A glutamate that follows two leucines in a surface loop is the landmark of this site, placing a negative charge right beside a hydrophobic patch. The target is a Knr4/Smi1-like domain-containing protein from Hahella, and the binder is a helical minibinder of 71 residues. Every structure and binding effect described here comes from computation, with nothing measured.

Target sequence: MSKPADFIQKWREQGHPFHPPATVDAVKHTFSHCGLHATQDILEFYLACDGMSDFGAGLIRFWPLAEIAARAPDRSKYGVLFADYLLESELYRLKPKDEYTTLVYRDYFGGSEPQLVSQSLGEFLQRVDTENL

Starting binder: SSEEEEKKREQILIMQKLQELADMIEATEDKDELRRIREVFERVVDILRENGDPEALEFVEELEERLKDVN

Co-folded model of the target and the binder:
């Protein structure tokens, strides 16, 4: 399984305009503010980039930490929003599972329960890269 | 070309999502959620308007006409 940073490097080489890396302290502060643990895979992702301003691979936009923090007040038991598909047509949440790994949930309109779509961030990024969401 | 094929594939995905959003607008009773879905619909429509492909613009016009009387 490719690591989160490997996908970011690949997508940068393809011309997707990711923001520069975040710092360890910024990642930990943001997730602590949301009441969540910054797992190892979350750290690896954000130490490779601080999200992006426009969507890229798979029509997915990964949010900068500042945007995650701004959108976090809902305190959902399914974790914090961190990405969207096609201008928020679908939303995605990170829910830390343990020290190393976060789950990824898809959140829809209409009050439906968020749906578990990946057991790890790496798995989710693989699905984005192969357009298998 | 591969770039042209990718842009066409993206346009198809966008049009498919707009169809789904239109279906949701017709089916949604909650006013706050409906307002949110309509806002997303308009942002996604703007992608097709900026691209300017006539087939996509005709599709958008048909969808907007369909939704014109939906509360």
């Amino acid at each position: 399984m490719s690591k989160p940073a490997d996908f970011i490097q690949k997508w940068r080489e393809q011309g997707h305009p990711f923001h520069p890396p975040a710092t360890v302290d910024a990642v930990k502060h943001t997730f602590s503010h949301c009441g969540l643990h910054a797992t190892q895979d979350i750290l690896e992702f954000y130490l490779a980039c601080d999200g992006m301003s426009d969507f890229g691979a798979g029509l997915i936009r990964f949010w900068p930490l500042a945007e995650i923090a701004a959108r976090a007040p809902d305190r959902s038991k399914y974790g914090v929003l961190f990405a969207d598909y096609l201008l928020e047509s679908e939303l995605y949440r990170l829910k830390p599972k343990d020290e190393y790994t976060t789950l990824v949930y898809r959140d829809y309109f209409g009050g439906s329960e968020p749906q578990l779509v990946s057991q790890s961030l790496g798995e989710f990024l693989q699905r984005v890269d192969t357009e298998n969401l | 070309s591969s770039e042209e094929e990718e842009k066409k594939r993206e346009q198809i995905l966008i049009m498919q999502k707009l169809q789904e959003l239109a279906d949701m607008i017709e089916a949604t009773e909650d006013k706050d959620e409906l307002r949110r879905i309509r806002e997303v619909f308009e942002r996604v429509v703007d992608i097709l308007r900026e691209n300017g492909d006539p087939e996509a613009l005709e599709f958008v016009e048909e969808l907007e006409e369909r939704l014109k009387d939906v509360n």

At the start, the binder's first helix rests on target Leu59, Tyr85 and Leu86, and binder Arg9 forms a salt bridge with target Glu131. The second helix covers target Phe55, Leu87 and the landmark Glu88. Both helices reach target Phe109. Each candidate is built on the baseline, the best design so far, and compared with it.

## Candidate 1: positions 17, 33 and 37

Swapping lysine 17 to serine, glutamate 33 to isoleucine and isoleucine 37 to tryptophan is predicted to be very unfavorable for binding. In the baseline, Lys17 lies against target Tyr85, Leu86 and Ser89 and pairs with Glu90. Binder Glu33 hydrogen-bonds to the backbone of target Gly110, and Ile37 touches Phe109. The candidate has no reliable placement on the target. Serine cannot replace lysine's reach or charge, but any of the three swaps could be responsible.

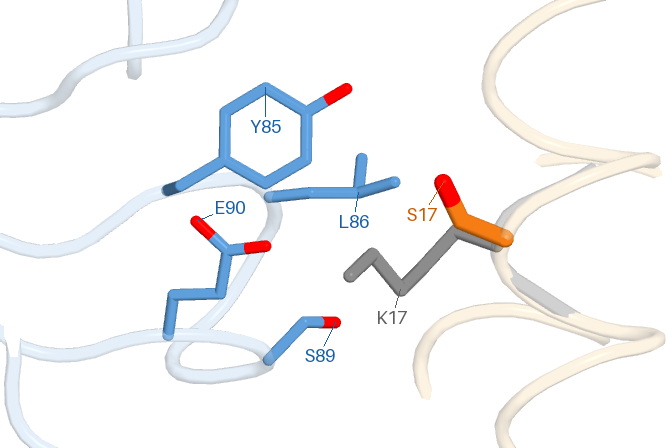
Lysine 17 to serine, overlaid on the baseline pose near target Tyr85, Leu86, Ser89 and Glu90, with the old side chain gray, the new one orange and the target's residues blue. Here and below, any dashes link polar atoms that lie close in one sampled model; only those that persist from model to model count as bonds in the text.

## Candidate 2: position 24

The binder bearing methionine 24 to arginine falls far below the baseline in predicted binding. Met24, on the first helix, sits against the ring of target Phe109. Arginine gives up that contact and hydrogen-bonds to the backbone of target Tyr108, while binder Glu33 loses its bond to Gly110. The new polar contact apparently does not make up for these losses.

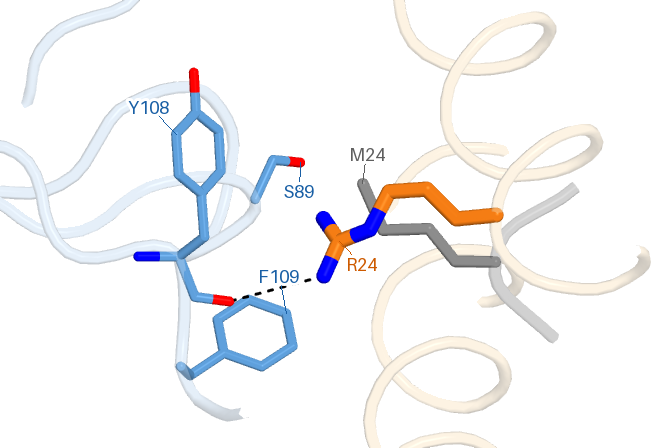
Methionine 24 to arginine, with target Ser89, Tyr108 and Phe109.

## Candidate 3: positions 10, 24 and 40

Together, glutamate 10 to leucine, methionine 24 to phenylalanine and valine 40 to lysine sharply lower predicted affinity. The original residues touch target Leu59 (from Glu10), Phe109 (from Met24) and Glu88, Ser89 and Phe109 (from Val40). No dependable complex emerges after the swaps. A long, charged lysine may fit badly where a compact valine sat, even with Glu88 nearby, though its effect is not isolated.

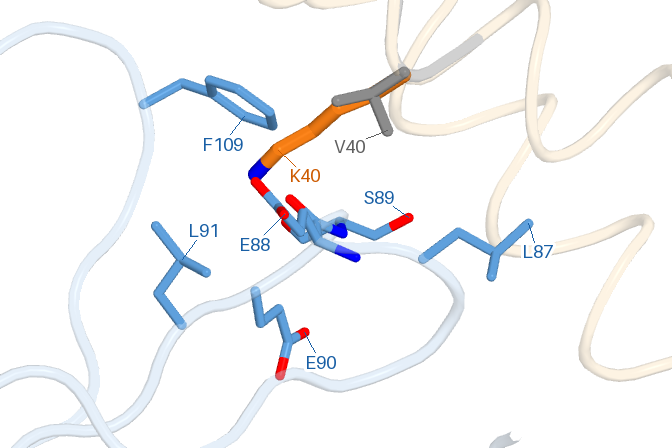
Valine 40 to lysine, overlaid on the baseline pose among target Leu87, Glu88, Ser89, Glu90, Leu91 and Phe109.

## Candidate 4: positions 33, 36 and 44

Carrying glutamate 33 to phenylalanine, arginine 36 to phenylalanine and valine 44 to isoleucine, the binder forms a weaker modelled interaction than the baseline does. Both new rings touch target Phe109, as the old side chains do, but Phe33 cannot keep the hydrogen bond to Gly110. Ile44 adds target Leu87 to its contact with Leu86, while binder Val40 loses Glu88 and Phe109. The extra bulk may disturb the seating of the second helix.

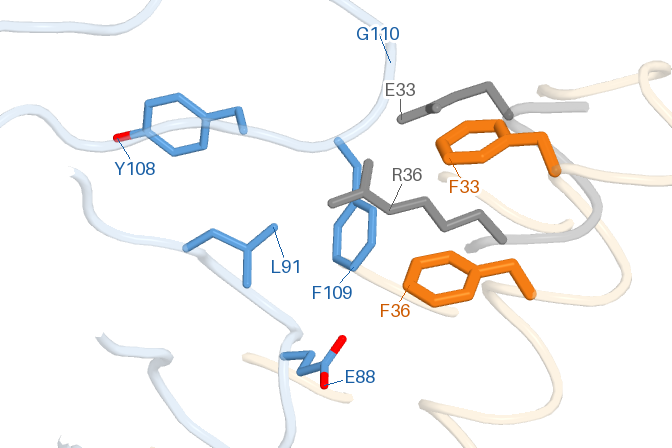
Glutamate 33 and arginine 36 to phenylalanine, with target Glu88, Leu91, Tyr108, Phe109 and Gly110.

## Candidate 5: position 36

Arginine 36 to histidine makes the binder bind worse in the prediction. Both side chains lie against target Phe109, so the contacts do not explain the drop. Histidine is shorter and mostly uncharged, and may be a poorer partner for that ring in this pose.

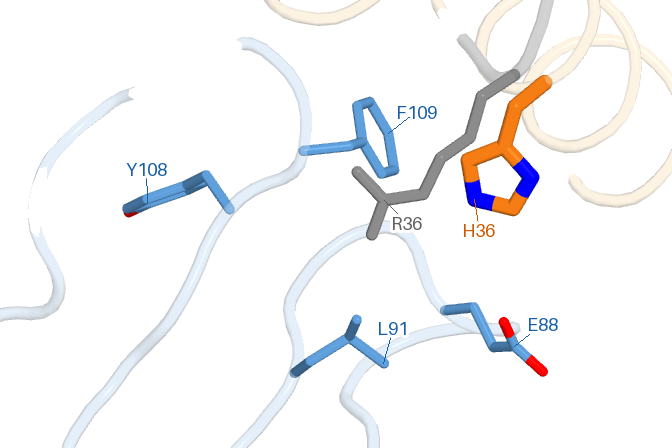
Arginine 36 to histidine, with target Glu88, Leu91, Tyr108 and Phe109.

## Candidate 6: positions 10, 40 and 44

Swapping glutamate 10 to aspartate, valine 40 to isoleucine and valine 44 to alanine is predicted to be favorable for binding. Asp10 keeps the contact with target Leu59. Ile40 lies against target Leu87 and Glu88, where valine touched Glu88, Ser89 and Phe109. Ala44 gives up Leu86 and only grazes Leu87.

The whole binder shifts. Its Leu13 gains target Leu86, and Ile14 moves from Leu86 to Phe55. Lys17 trades its packing against Tyr85 and Ser89 for Leu87, and hydrogen-bonds to Ser89. A larger side chain at 40 and a smaller one a helical turn away may let the helix settle differently, but no single swap can take the credit. All three carry forward into the new baseline.

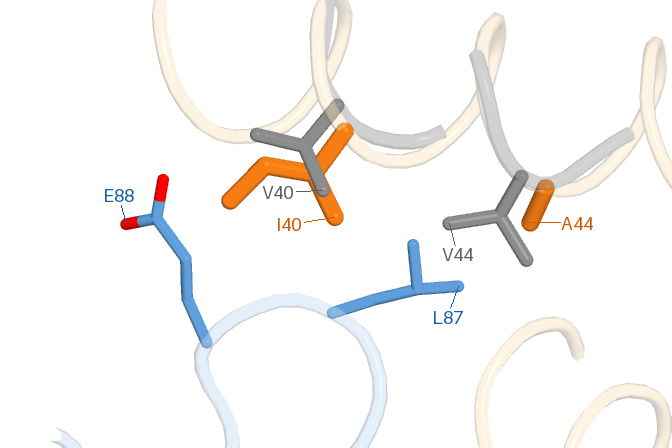
Valine 40 to isoleucine and valine 44 to alanine near target Leu87 and Glu88, with the old binder overlaid on the new pose.

## Candidate 7: position 13

With leucine 13 to lysine, the binder is expected to underperform the baseline by a wide margin. Leu13 spans target Leu59 and Leu86. Lysine keeps Leu59 but leaves Leu86 and forms a salt bridge with Glu131. The pose shifts, and binder Ile14 and Lys17 return to contacts they have in the starting design, losing Phe55, Leu87 and the hydrogen bond to Ser89. A hydrophobic side chain between the target's leucines seems worth more than the added charge pair.

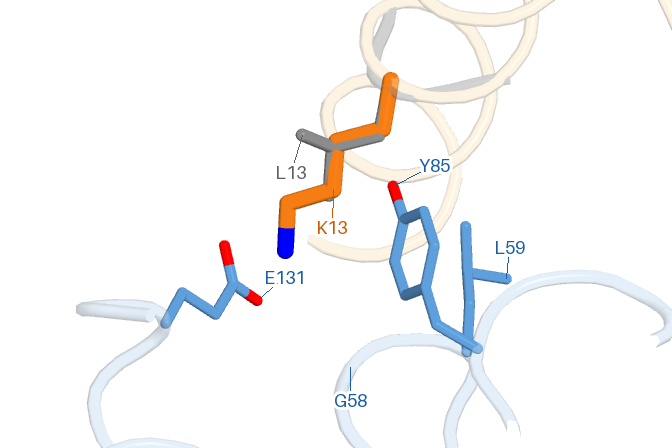
Leucine 13 to lysine near target Gly58, Leu59, Tyr85 and Glu131, with the old binder overlaid on the new pose.

## Candidate 8: positions 13, 24 and 47

The combination of leucine 13 to lysine, methionine 24 to arginine and isoleucine 47 to phenylalanine greatly reduces computed affinity. In the baseline, Leu13 covers target Leu59 and Leu86, Ile47 meets Phe55, and Met24 no longer has a stable partner. The candidate's position on the target is uncertain. Lys13 is costly on its own, so this says little about the other two swaps.

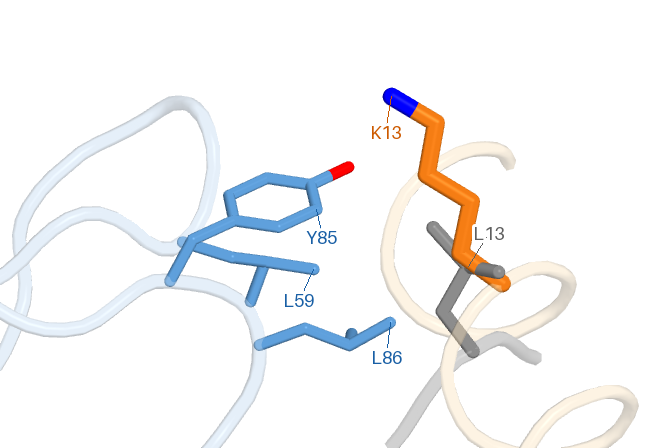
Leucine 13 to lysine, with target Leu59, Tyr85 and Leu86.

## Candidate 9: position 36

Carrying arginine 36 to glutamate, the binder has a far weaker predicted interaction than the baseline. Since the shift in candidate 6, Arg36 forms a salt bridge with target Glu88, although it also sits near the positive Arg71. With glutamate, no convincing bound arrangement is found. Reversing the charge could suit Arg71, but it removes the bridge and probably repels Glu88.

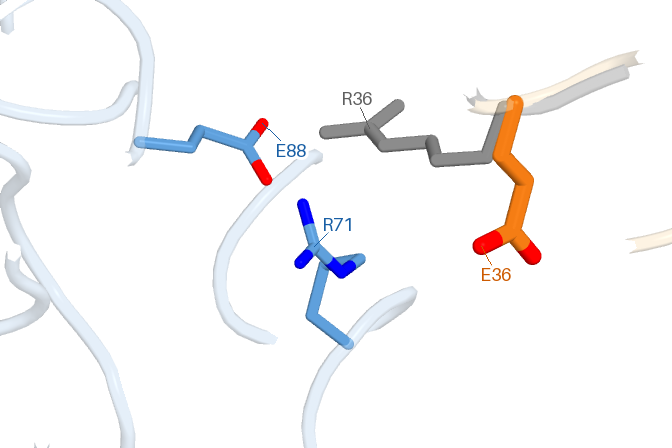
Arginine 36 to glutamate, overlaid on the baseline pose beside target Arg71 and Glu88.

## Candidate 10: positions 17, 36 and 40

Lysine 17 to arginine, arginine 36 to methionine and isoleucine 40 to alanine make modelled binding much worse. Arg17 keeps lysine's contacts and adds hydrogen bonds to the backbone of target Leu86 and Leu87. Met36, however, lies against Phe109 with no bridge to Glu88, and Ala40 only brushes Leu87 where isoleucine covered Leu87 and Glu88. The losses along the second helix plausibly outweigh the new bonds.

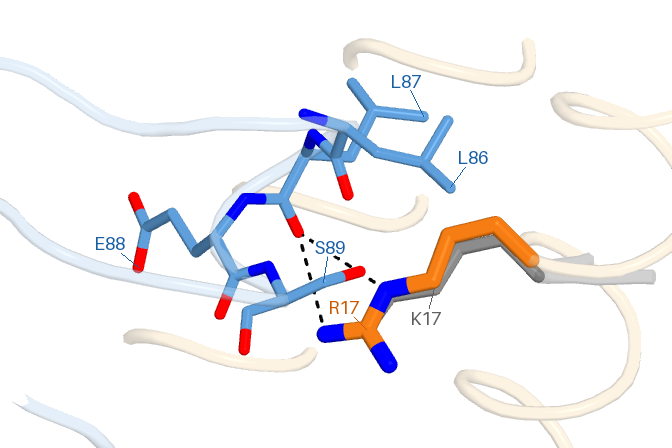
Lysine 17 to arginine, with target Leu86, Leu87, Glu88 and Ser89.

## Candidate 11: positions 10, 13 and 43

Swapping aspartate 10 to tyrosine, leucine 13 to methionine and arginine 43 to lysine is strongly unfavorable for predicted binding. Baseline Asp10 and Leu13 share target Leu59, Leu13 also reaches Leu86, and Arg43 sits near the like charge of target Arg61. The candidate cannot be placed with confidence. Tyrosine may crowd the Leu59 patch, but the two milder swaps cannot be cleared.

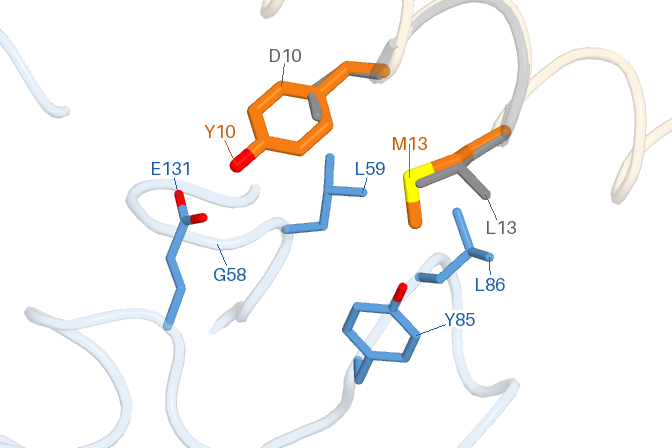
Leucine 13 to methionine and aspartate 10 to tyrosine, overlaid on the baseline pose near target Gly58, Leu59, Tyr85, Leu86 and Glu131.

## Candidate 12: position 43

The binder bearing arginine 43 to threonine does far worse than the baseline in the prediction. Arg43, on the second helix, looks like a liability because it lies close to target Arg61, yet without it no trustworthy complex forms. The baseline contacts do not account for this. Threonine's short reach and lower helix propensity are possible factors.

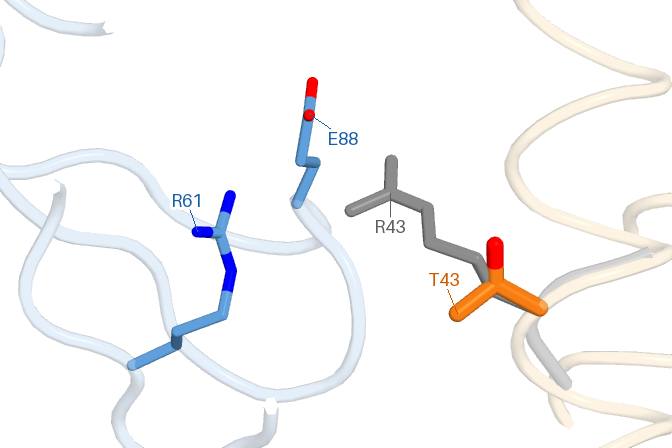
Arginine 43 to threonine, overlaid on the baseline pose beside target Arg61 and Glu88.

## Candidate 13: positions 6, 10 and 43

Glutamate 6 to methionine, aspartate 10 to serine and arginine 43 to tryptophan lower expected affinity steeply. The swaps remove the like charges near target Glu131 (from Glu6) and Arg61 (from Arg43), and shorten the side chain touching Leu59. The bound pose becomes unreliable. The result fits a need for arginine at 43, without separating that from the other changes.

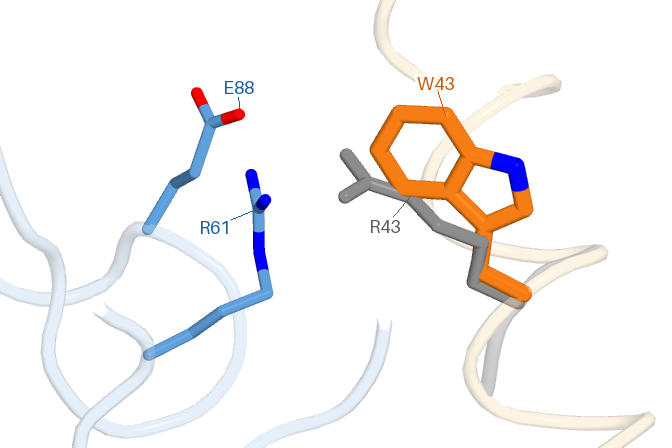
Arginine 43 to tryptophan, overlaid on the baseline pose beside target Arg61 and Glu88.

## Candidate 14: position 36

Carrying arginine 36 to histidine, the binder forms a stronger computed interaction than the baseline does. His36 replaces the salt bridge to target Glu88 with a hydrogen bond and removes the positive charge near Arg71. Binder Arg43 now makes a salt bridge with Glu88.

The same swap is unfavorable in candidate 5, where position 36 faces Phe109. Here it lies between opposite charges, which likely suits a mostly neutral hydrogen-bond donor. His36 joins the baseline.

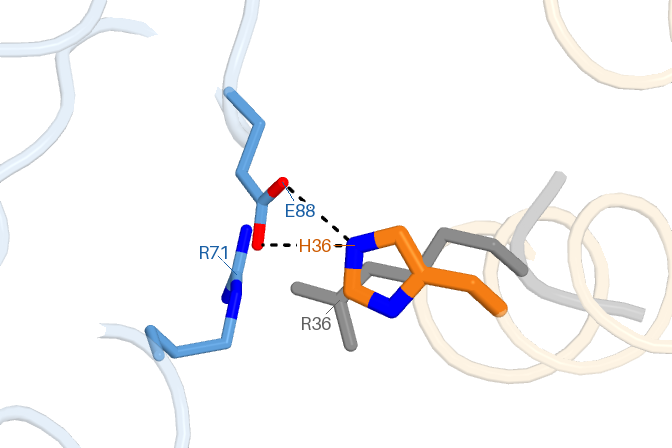
Arginine 36 to histidine, with target Arg71 and Glu88.

## Candidate 15: positions 13, 43 and 47

Leucine 13 to lysine, arginine 43 to lysine and isoleucine 47 to phenylalanine leave the binder predicted to bind much worse. Lys13 retains target Leu59 and Leu86 and adds a hydrogen bond to Tyr85, Phe47 keeps Phe55, and binder Ile14 gains Leu59. Lys43 stays near target Arg61 but loses the bridge to Glu88. That uncompensated charge, along with another among the target's leucines, may explain the drop.

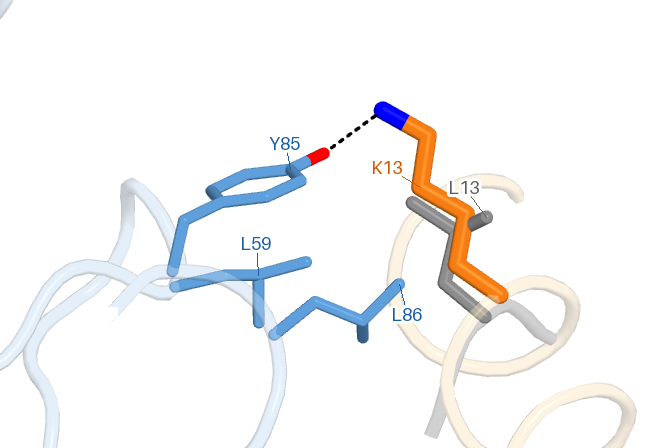
Leucine 13 to lysine, with target Leu59, Tyr85 and Leu86.

## Candidate 16: position 6

Glutamate 6 to glutamine is predicted to be highly unfavorable for binding. Glu6, early in the first helix, lies near the like charge of target Glu131, while Gln6 makes no lasting contact with the target. Removing that repulsion might be expected to help, and the contacts leave the loss unexplained.

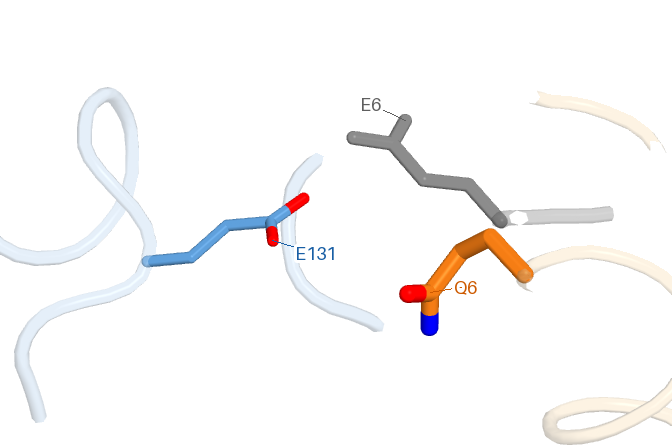
Glutamate 6 to glutamine, with target Glu131.

## The best design and what the target wants

Candidate 14 is the best overall, with a confidently modelled interface and far better predicted binding than the start. It carries Asp10, His36, Ile40 and Ala44.

Final binder: SSEEEEKKRDQILIMQKLQELADMIEATEDKDELRHIREIFERAVDILRENGDPEALEFVEELEERLKDVN

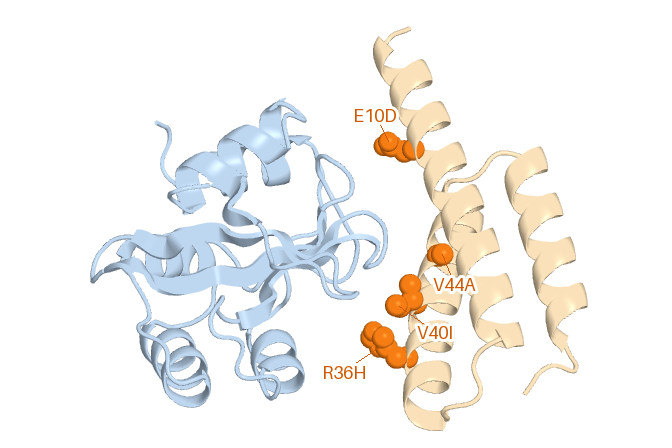
The final complex, with the target pale blue, the binder pale orange and the side chains that differ from the start as orange spheres.

The predictions favor a hydrophobic core in which binder Leu13 covers target Leu59 and Leu86, Ile14 and Ile47 meet Phe55, and Ile40 lies against Leu87 and Glu88. The small Ala44 and short Asp10 go with this arrangement, though their support comes only as a set with Ile40. Steady contact with target Phe109 appears dispensable.

Around that core, the favored polar contacts are binder Arg9 to target Glu131, the long Lys17 to Ser89, and both His36 and Arg43 to Glu88. In this pose, position 36 does best with a hydrogen-bond donor that carries little charge.

The predictions argue against lysine at 13, glutamate at 36, and replacing Arg43 or Glu6 merely because a like charge is nearby. An added hydrogen bond or salt bridge is no guarantee of better predicted binding, and a swap that loses in one pose can be worth revisiting once the binder has shifted.